Q: The target is Hydrolyase, tartrate beta subunit/fumarate domain protein, Fe-S type.

Target sequence: MIELKTPITFDQIKDLKIGDVVYITGEIITARDQAHLRIRKFLEEGKELPYNFNGSCVFHAGPVIEKKEGQNVLRVVGPTTSIRMEPYADMVGKLGVKAIIGKGGMDQETQKACKKYGYIYLQAAPGCAVKLASGIEKVNGVHWEELSMPEAMWVFKANKFGPLVVGMDAEGNSVYKNLRSSAEKLLNEEKEK

Starting minibinder: RKFSEEEIEKILKEFEEISEILFSKLVLYLLENNVKDKDEIIKENFLKMGKARKEVKELLKSQ

The two are predicted to dock like this:
Amino acid sequence: MIELKTPITFDQIKDLKIGDVVYITGEIITARDQAHLRIRKFLEEGKELPYNFNGSCVFHAGPVIEKKEGQNVLRVVGPTTSIRMEPYADMVGKLGVKAIIGKGGMDQETQKACKKYGYIYLQAAPGCAVKLASGIEKVNGVHWEELSMPEAMWVFKANKFGPLVVGMDAEGNSVYKNLRSSAEKLLNEEKEK
Amino acid sequence: RKFSEEEIEKILKEFEEISEILFSKLVLYLLENNVKDKDEIIKENFLKMGKARKEVKELLKSQ
Repeated sequence: MIELKTPITFDQIKDLKIGDVVYITGEIITARDQAHLRIRKFLEEGKELPYNFNGSCVFHAGPVIEKKEGQNVLRVVGPTTSIRMEPYADMVGKLGVKAIIGKGGMDQETQKACKKYGYIYLQAAPGCAVKLASGIEKVNGVHWEELSMPEAMWVFKANKFGPLVVGMDAEGNSVYKNLRSSAEKLLNEEKEK
Repeated sequence: RKFSEEEIEKILKEFEEISEILFSKLVLYLLENNVKDKDEIIKENFLKMGKARKEVKELLKSQ
């Protein structure tokens, strides 16, 4: 069993290969569409972010949280479609994020950023949302809750959260690469004919 | 017969959706049954699914 401990160092991930199965222990923060957009705007405006992303693990997810007796209780968490966060690949790398988690794979900008900044993409099984939640011990906090429950950044304490599969590694390999690159090649060949 | 780029993209998108369902079912089965070698089985099948997508694309190109 390969276990990554947050804050994740490059040494923990540098030798991981596509297809390797990993588990996360430490802290996981959720971020999807609106959180990524707000992070970008904060950076553009020179505003301080409410979370230190260096060495972090970002989970593309919109969890279901119940507020019970002054505590936030995680009910369900599953991955969301990661390709929607593709435009932020360079931003994610600049923040020092070491692992991103989602479903459906990602594209060339994320693949390039994985190599450029030394981070990985981990694919989760969306049909396993309840089983994945068993790797989350508690909710440590939340940022930007006014964005809505699914769009807020929820901070989880994780213990062997997984299984998660390396879909893109830190050397810039991708389980998705050949299919996308071939499609672009075909488009160029049609134009030349 | 030659597939258009739109036909190829649609077929590959459908293949990805089916593959994700199969991957989720595989992982759920392995977890529910506490399969000892689950990580090796996941890795092997994840890589096979990636290879299969490539082979489907090559087949569609060979018309």

A: All structures and binding effects discussed here are computed, not measured.

Q: What does p.Phe46Tyr/p.Lys61Gln do to the starting binder?

A: Predicted affinity holds steady, so the start remains the reference. On binder helix 2, Tyr46 keeps phenylalanine's packing against target Gly19, Gln123, Val165, Gly167 and Val175, and adds a hydrogen bond to Gln123. Gln61 gives up lysine's contact with target Leu186. The effects may cancel, or both may be small.

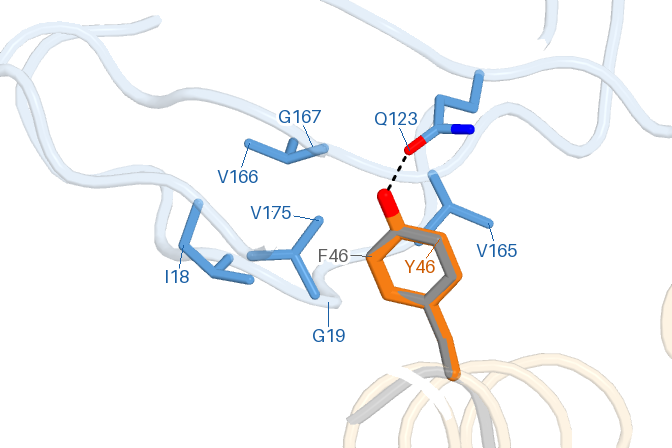
Binder p.Phe46Tyr near target Gly19, Gln123, Val165 and Val175, with the old side chain gray, the new one orange and target residues blue. Only one of the repeated predictions is pictured each time, with dashes for its possible hydrogen bonds; some don't hold up in repeat predictions, and the text doesn't count them.

Q: And p.Leu28Phe/p.Lys43Arg?

A: This variant is predicted to bind more weakly. Phe28, on helix 1, still meets target Cys128, and Arg43, on helix 2, keeps the salt bridge to target Asp20. Binder Arg53 loses target Leu179, but the contacts give no clear cause.

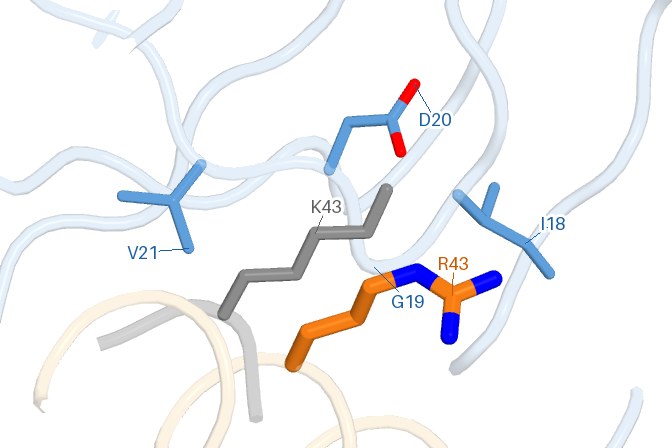
Binder p.Lys43Arg beside target Gly19, Asp20 and Val21.

Q: How does p.Phe46Leu/p.Lys61Arg fare?

A: Predicted affinity falls sharply, and no reliable complex emerges. Leucine may be unable to cover the target surface around Val165 and Val175 as a flat ring does, though Arg61 could contribute.

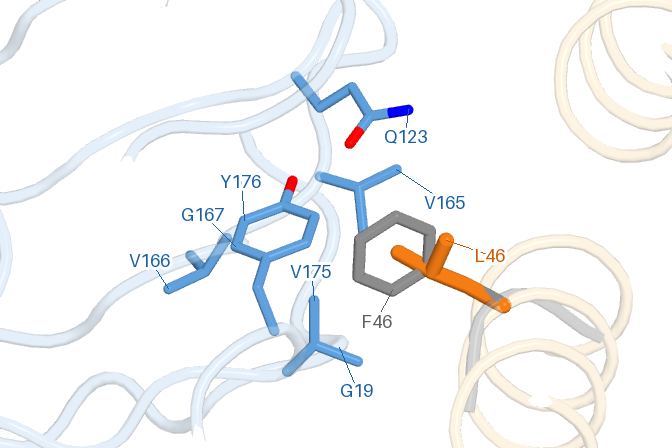
Binder p.Phe46Leu overlaid on the reference pose, near target Gln123, Val165 and Val175.

Q: What about p.Phe23Trp/p.Lys57Ser?

A: Predicted affinity rises, and this variant becomes the reference. On helix 1, Trp23 keeps target Val165 and also reaches Ala125, while binder Glu20 gains a hydrogen bond to target Gln123 and binder Ser24 settles against Ala125. Ser57 drops lysine's packing on target Leu179 and Ser182. The larger ring plausibly improves the fit, but neither substitution is tested alone.

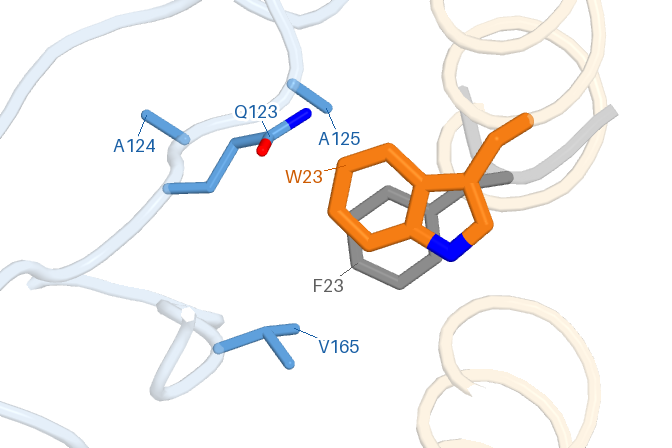
Binder p.Phe23Trp beside target Gln123, Ala125 and Val165.

Q: What follows from p.Glu9Pro/p.Lys43Arg/p.Lys54Ser?

A: Predicted affinity is essentially unchanged, and the reference stays. Position 9 remains off the interface, Ser54 only grazes target Lys177, and Arg43 keeps target Gly19 but loses the salt bridge to Asp20. Arginine seems tolerable here, which casts suspicion on Phe28 in the earlier pair.

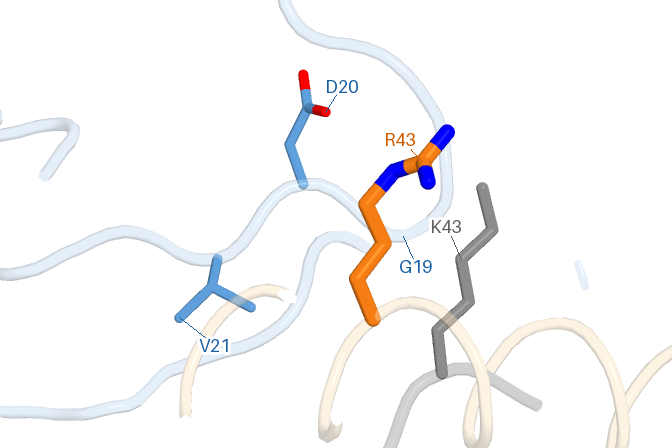
Binder p.Lys43Arg near target Gly19 and Asp20.

Q: Does p.Glu16Met/p.Glu32Met change anything?

A: It is expected to leave affinity about the same, so neither substitution is kept. Both sit on helix 1. Like the glutamates they replace, Met16 finds no lasting partner and Met32 merely brushes target Lys131.

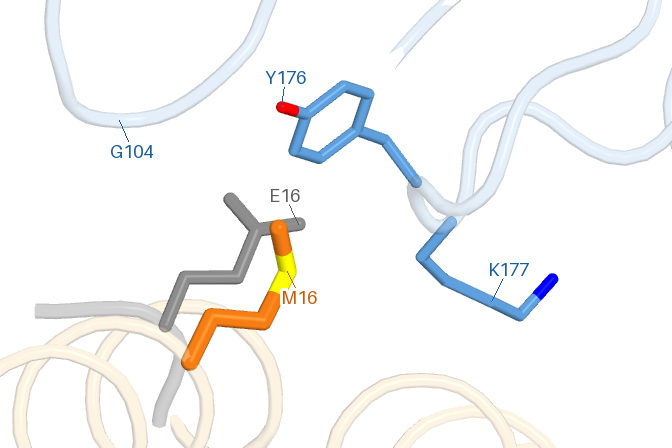
Binder p.Glu16Met with target Gly104, Tyr176 and Lys177.

Q: And p.Leu28Ile/p.Arg53Lys?

A: The result is a poorer predicted binder. Ile28 adds target Gly127 to its Cys128 contact, and Lys53 packs against target Leu179 where arginine only skimmed Tyr176 and Lys177. These added contacts do not explain the decline. Isoleucine's branching near the backbone may suit the helix less well.

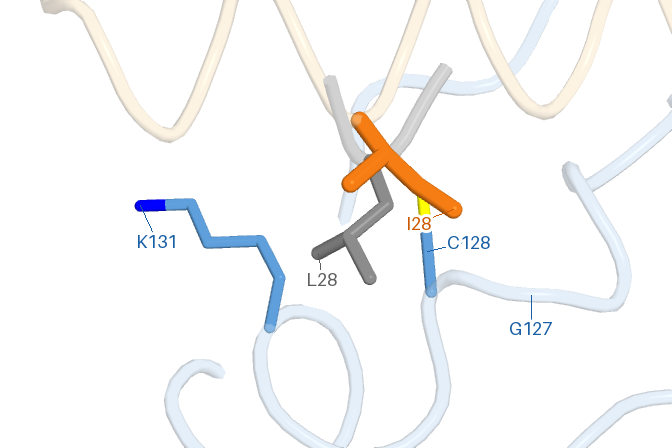
Binder p.Leu28Ile beside target Gly127, Cys128 and Lys131.

Q: What happens with p.Ser24Leu/p.Leu28Met?

A: Predicted affinity decreases steeply, leaving no dependable binding pose. In the reference, Ser24 lies against target Ala125 and Pro126, and Leu28 against Cys128 in the same loop. Leucine may be too bulky for serine's place, although Met28 cannot be excluded.

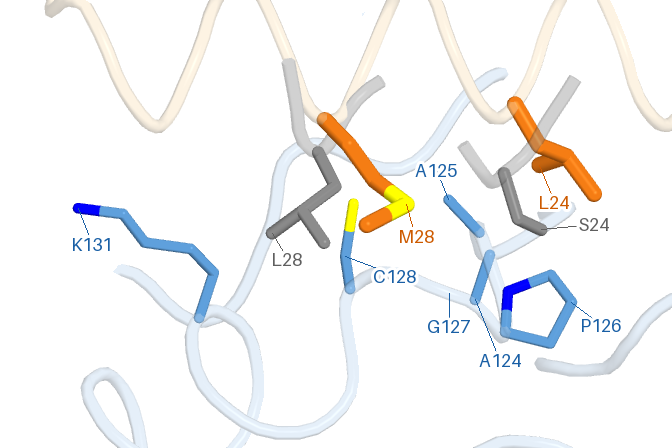
Binder p.Ser24Leu/p.Leu28Met along target Ala125, Pro126, Gly127 and Cys128.

Q: How about p.Phe46His/p.Glu58Trp?

A: This pair is expected to reduce affinity greatly, and the binder cannot be placed with confidence. Glu58 has no stable target contact to lose, so position 46 is the likelier cause. Histidine is aromatic, but smaller and more polar than phenylalanine, probably a poor match for target Val165 and Val175.

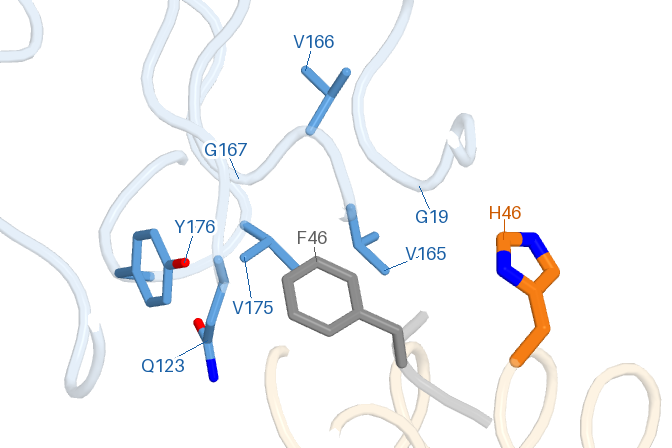
Binder p.Phe46His overlaid on the reference pose, near target Gln123, Val165 and Val175.

Q: What does p.Ser24Phe/p.Asp39Met do?

A: The variant is predicted to bind far more weakly, with no trustworthy pose. Phe24 again puts bulk where serine fits against the target loop. Met39, on helix 2, cannot reproduce aspartate's hydrogen bond to target Tyr23. Either could be responsible.

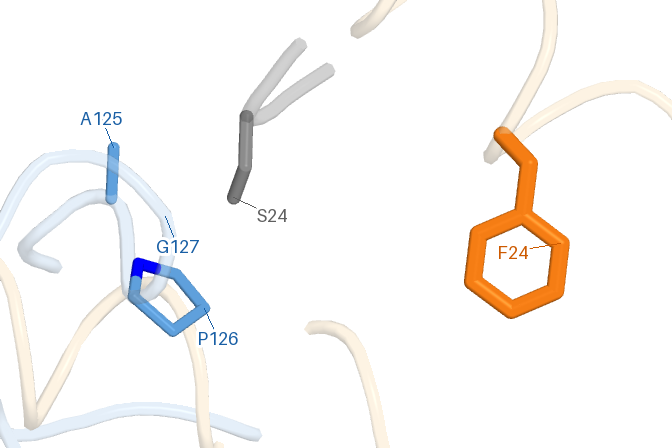
Binder p.Ser24Phe overlaid on the reference pose, beside target Ala125, Pro126 and Gly127.

Q: And p.Glu9Ser/p.Glu16Met/p.Glu58Asp?

A: Predicted affinity increases, and all three substitutions enter the reference. None of the old glutamates holds a steady target contact. Now Met16 packs against target Leu179 and Arg180, Ser9 lightly touches Ala183, and Asp58 stays clear. The nonpolar contact may help, but Met16 makes no such contact and brings no predicted gain when paired with Met32, so it seems to depend on context.

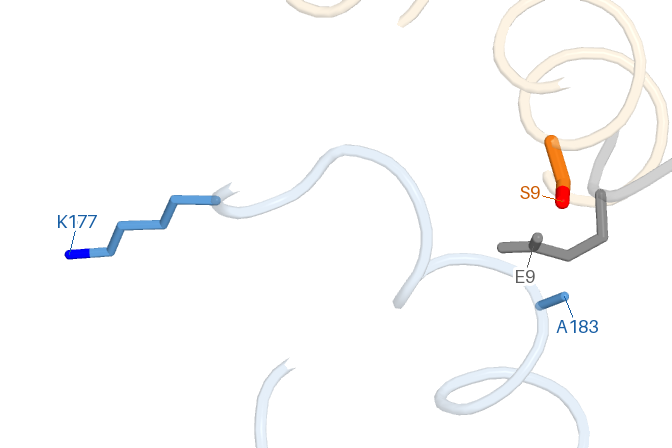
Binder p.Glu9Ser with target Lys177 and Ala183.

Q: What comes of p.Val27Met/p.Phe46Val?

A: It is a much poorer predicted binder, without a credible docking position. Valine removes the broad ring at 46, echoing the leucine and histidine variants. Methionine may also crowd target Ala125 and Cys128, where the compact Val27 sits.

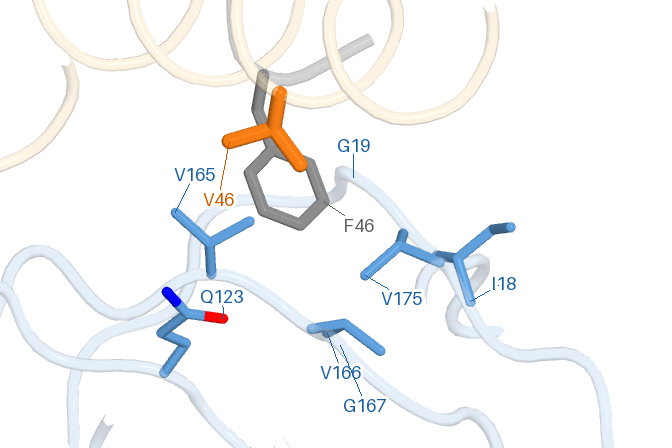
Binder p.Phe46Val near target Gly19, Gln123, Val165 and Val175.

Q: How does p.Lys54Gln/p.Lys61Trp compare?

A: It is predicted to bind more tightly and takes over as the reference. Gln54 rests against target Leu179, which lysine hardly reaches. Trp61 trades hydrogen bonds to target Ser182 and the Asn178 backbone for packing on Ser182 and Leu186. Covering this target helix's leucines may be worth more than those polar bonds, though the two substitutions cannot be separated.

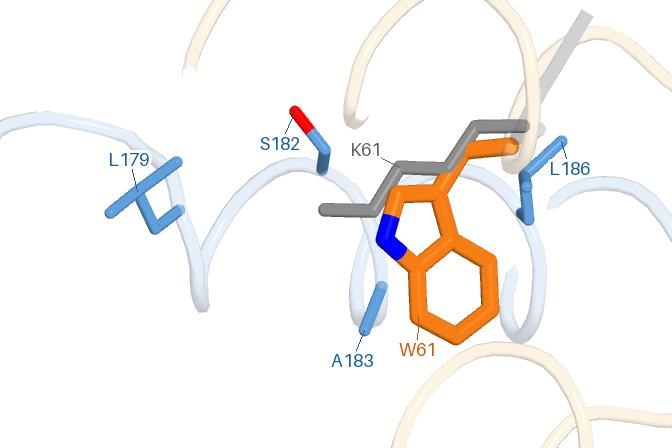
Binder p.Lys61Trp near target Leu179, Ser182 and Leu186, with the earlier binder overlaid on the variant's pose.

Q: What about p.Leu47Phe/p.Lys48Arg?

A: Predicted affinity falls a long way. On helix 2, Phe47 meets target Ile18 and Gly19 just as leucine does, and position 48 stays away from the target. The contacts leave the drop unexplained, though a rigid ring may fit less comfortably there.

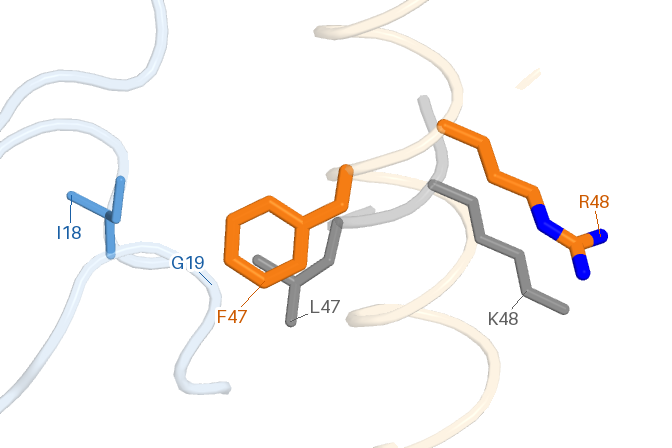
Binder p.Leu47Phe/p.Lys48Arg near target Ile18 and Gly19.

Q: And p.Leu47Phe/p.Arg53Asn?

A: This is expected to reduce affinity, though less severely. Phe47 again lies against target Ile18 and Gly19, and Asn53 retains arginine's contact with target Leu179. Phe47 is common to both declines, making it the likely liability, although it is never tested alone.

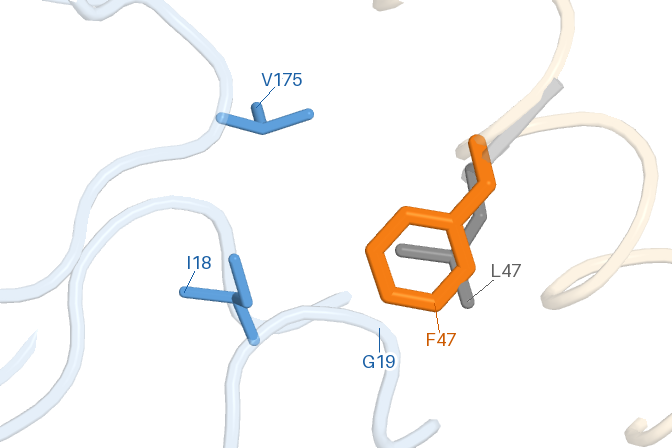
Binder p.Leu47Phe beside target Ile18, Gly19 and Val175.

Q: Which design is best overall?

A: It is the reference carrying p.Glu9Ser/p.Glu16Met/p.Phe23Trp/p.Lys54Gln/p.Lys57Ser/p.Glu58Asp/p.Lys61Trp. It is predicted to bind far more tightly than the start, with a confidently modelled interface.

Final sequence: RKFSEEEISKILKEFMEISEILWSKLVLYLLENNVKDKDEIIKENFLKMGKARQEVSDLLWSQ

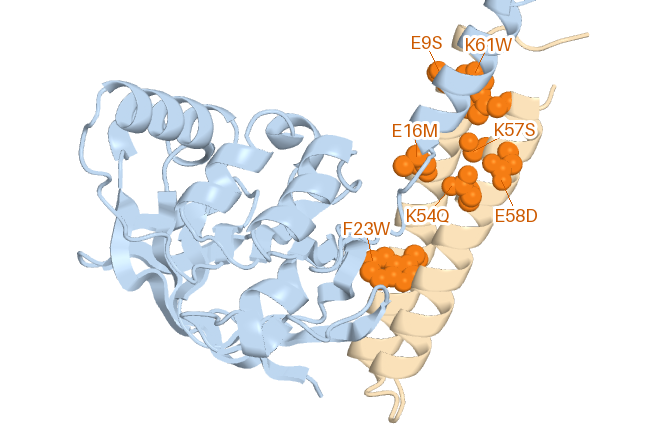
The final complex, with the target pale blue, the binder pale orange and side chains that differ from the start as orange spheres.

Q: What does this target want from a binder?

A: The predictions favor a broad aromatic ring at binder position 46, phenylalanine or tyrosine, over target Gln123, Val165, Gly167 and Val175. Along helix 1, they favor tryptophan at 23 against target Ala125 and Val165, small serine at 24, and aliphatic Val27 and Leu28 against the target stretch from Ala125 to Cys128. Binder Leu31, Ile42 and Leu47 extend the nonpolar face, though 31 and 42 are never varied.

Polar contacts accompany this packing: binder Glu20 with target Gln123 and the Gly104 backbone, binder Lys38 and Asp39 with target Tyr23, and binder Lys43 with target Asp20. The best predicted design also covers target Leu179 with Met16, Arg53 and Gln54, and target Leu186 with Trp61.

The predictions argue against smaller residues at 46, bulk at 24, replacing Leu28, and phenylalanine at 47. Each of these lessons is an inference from substitutions made in combination.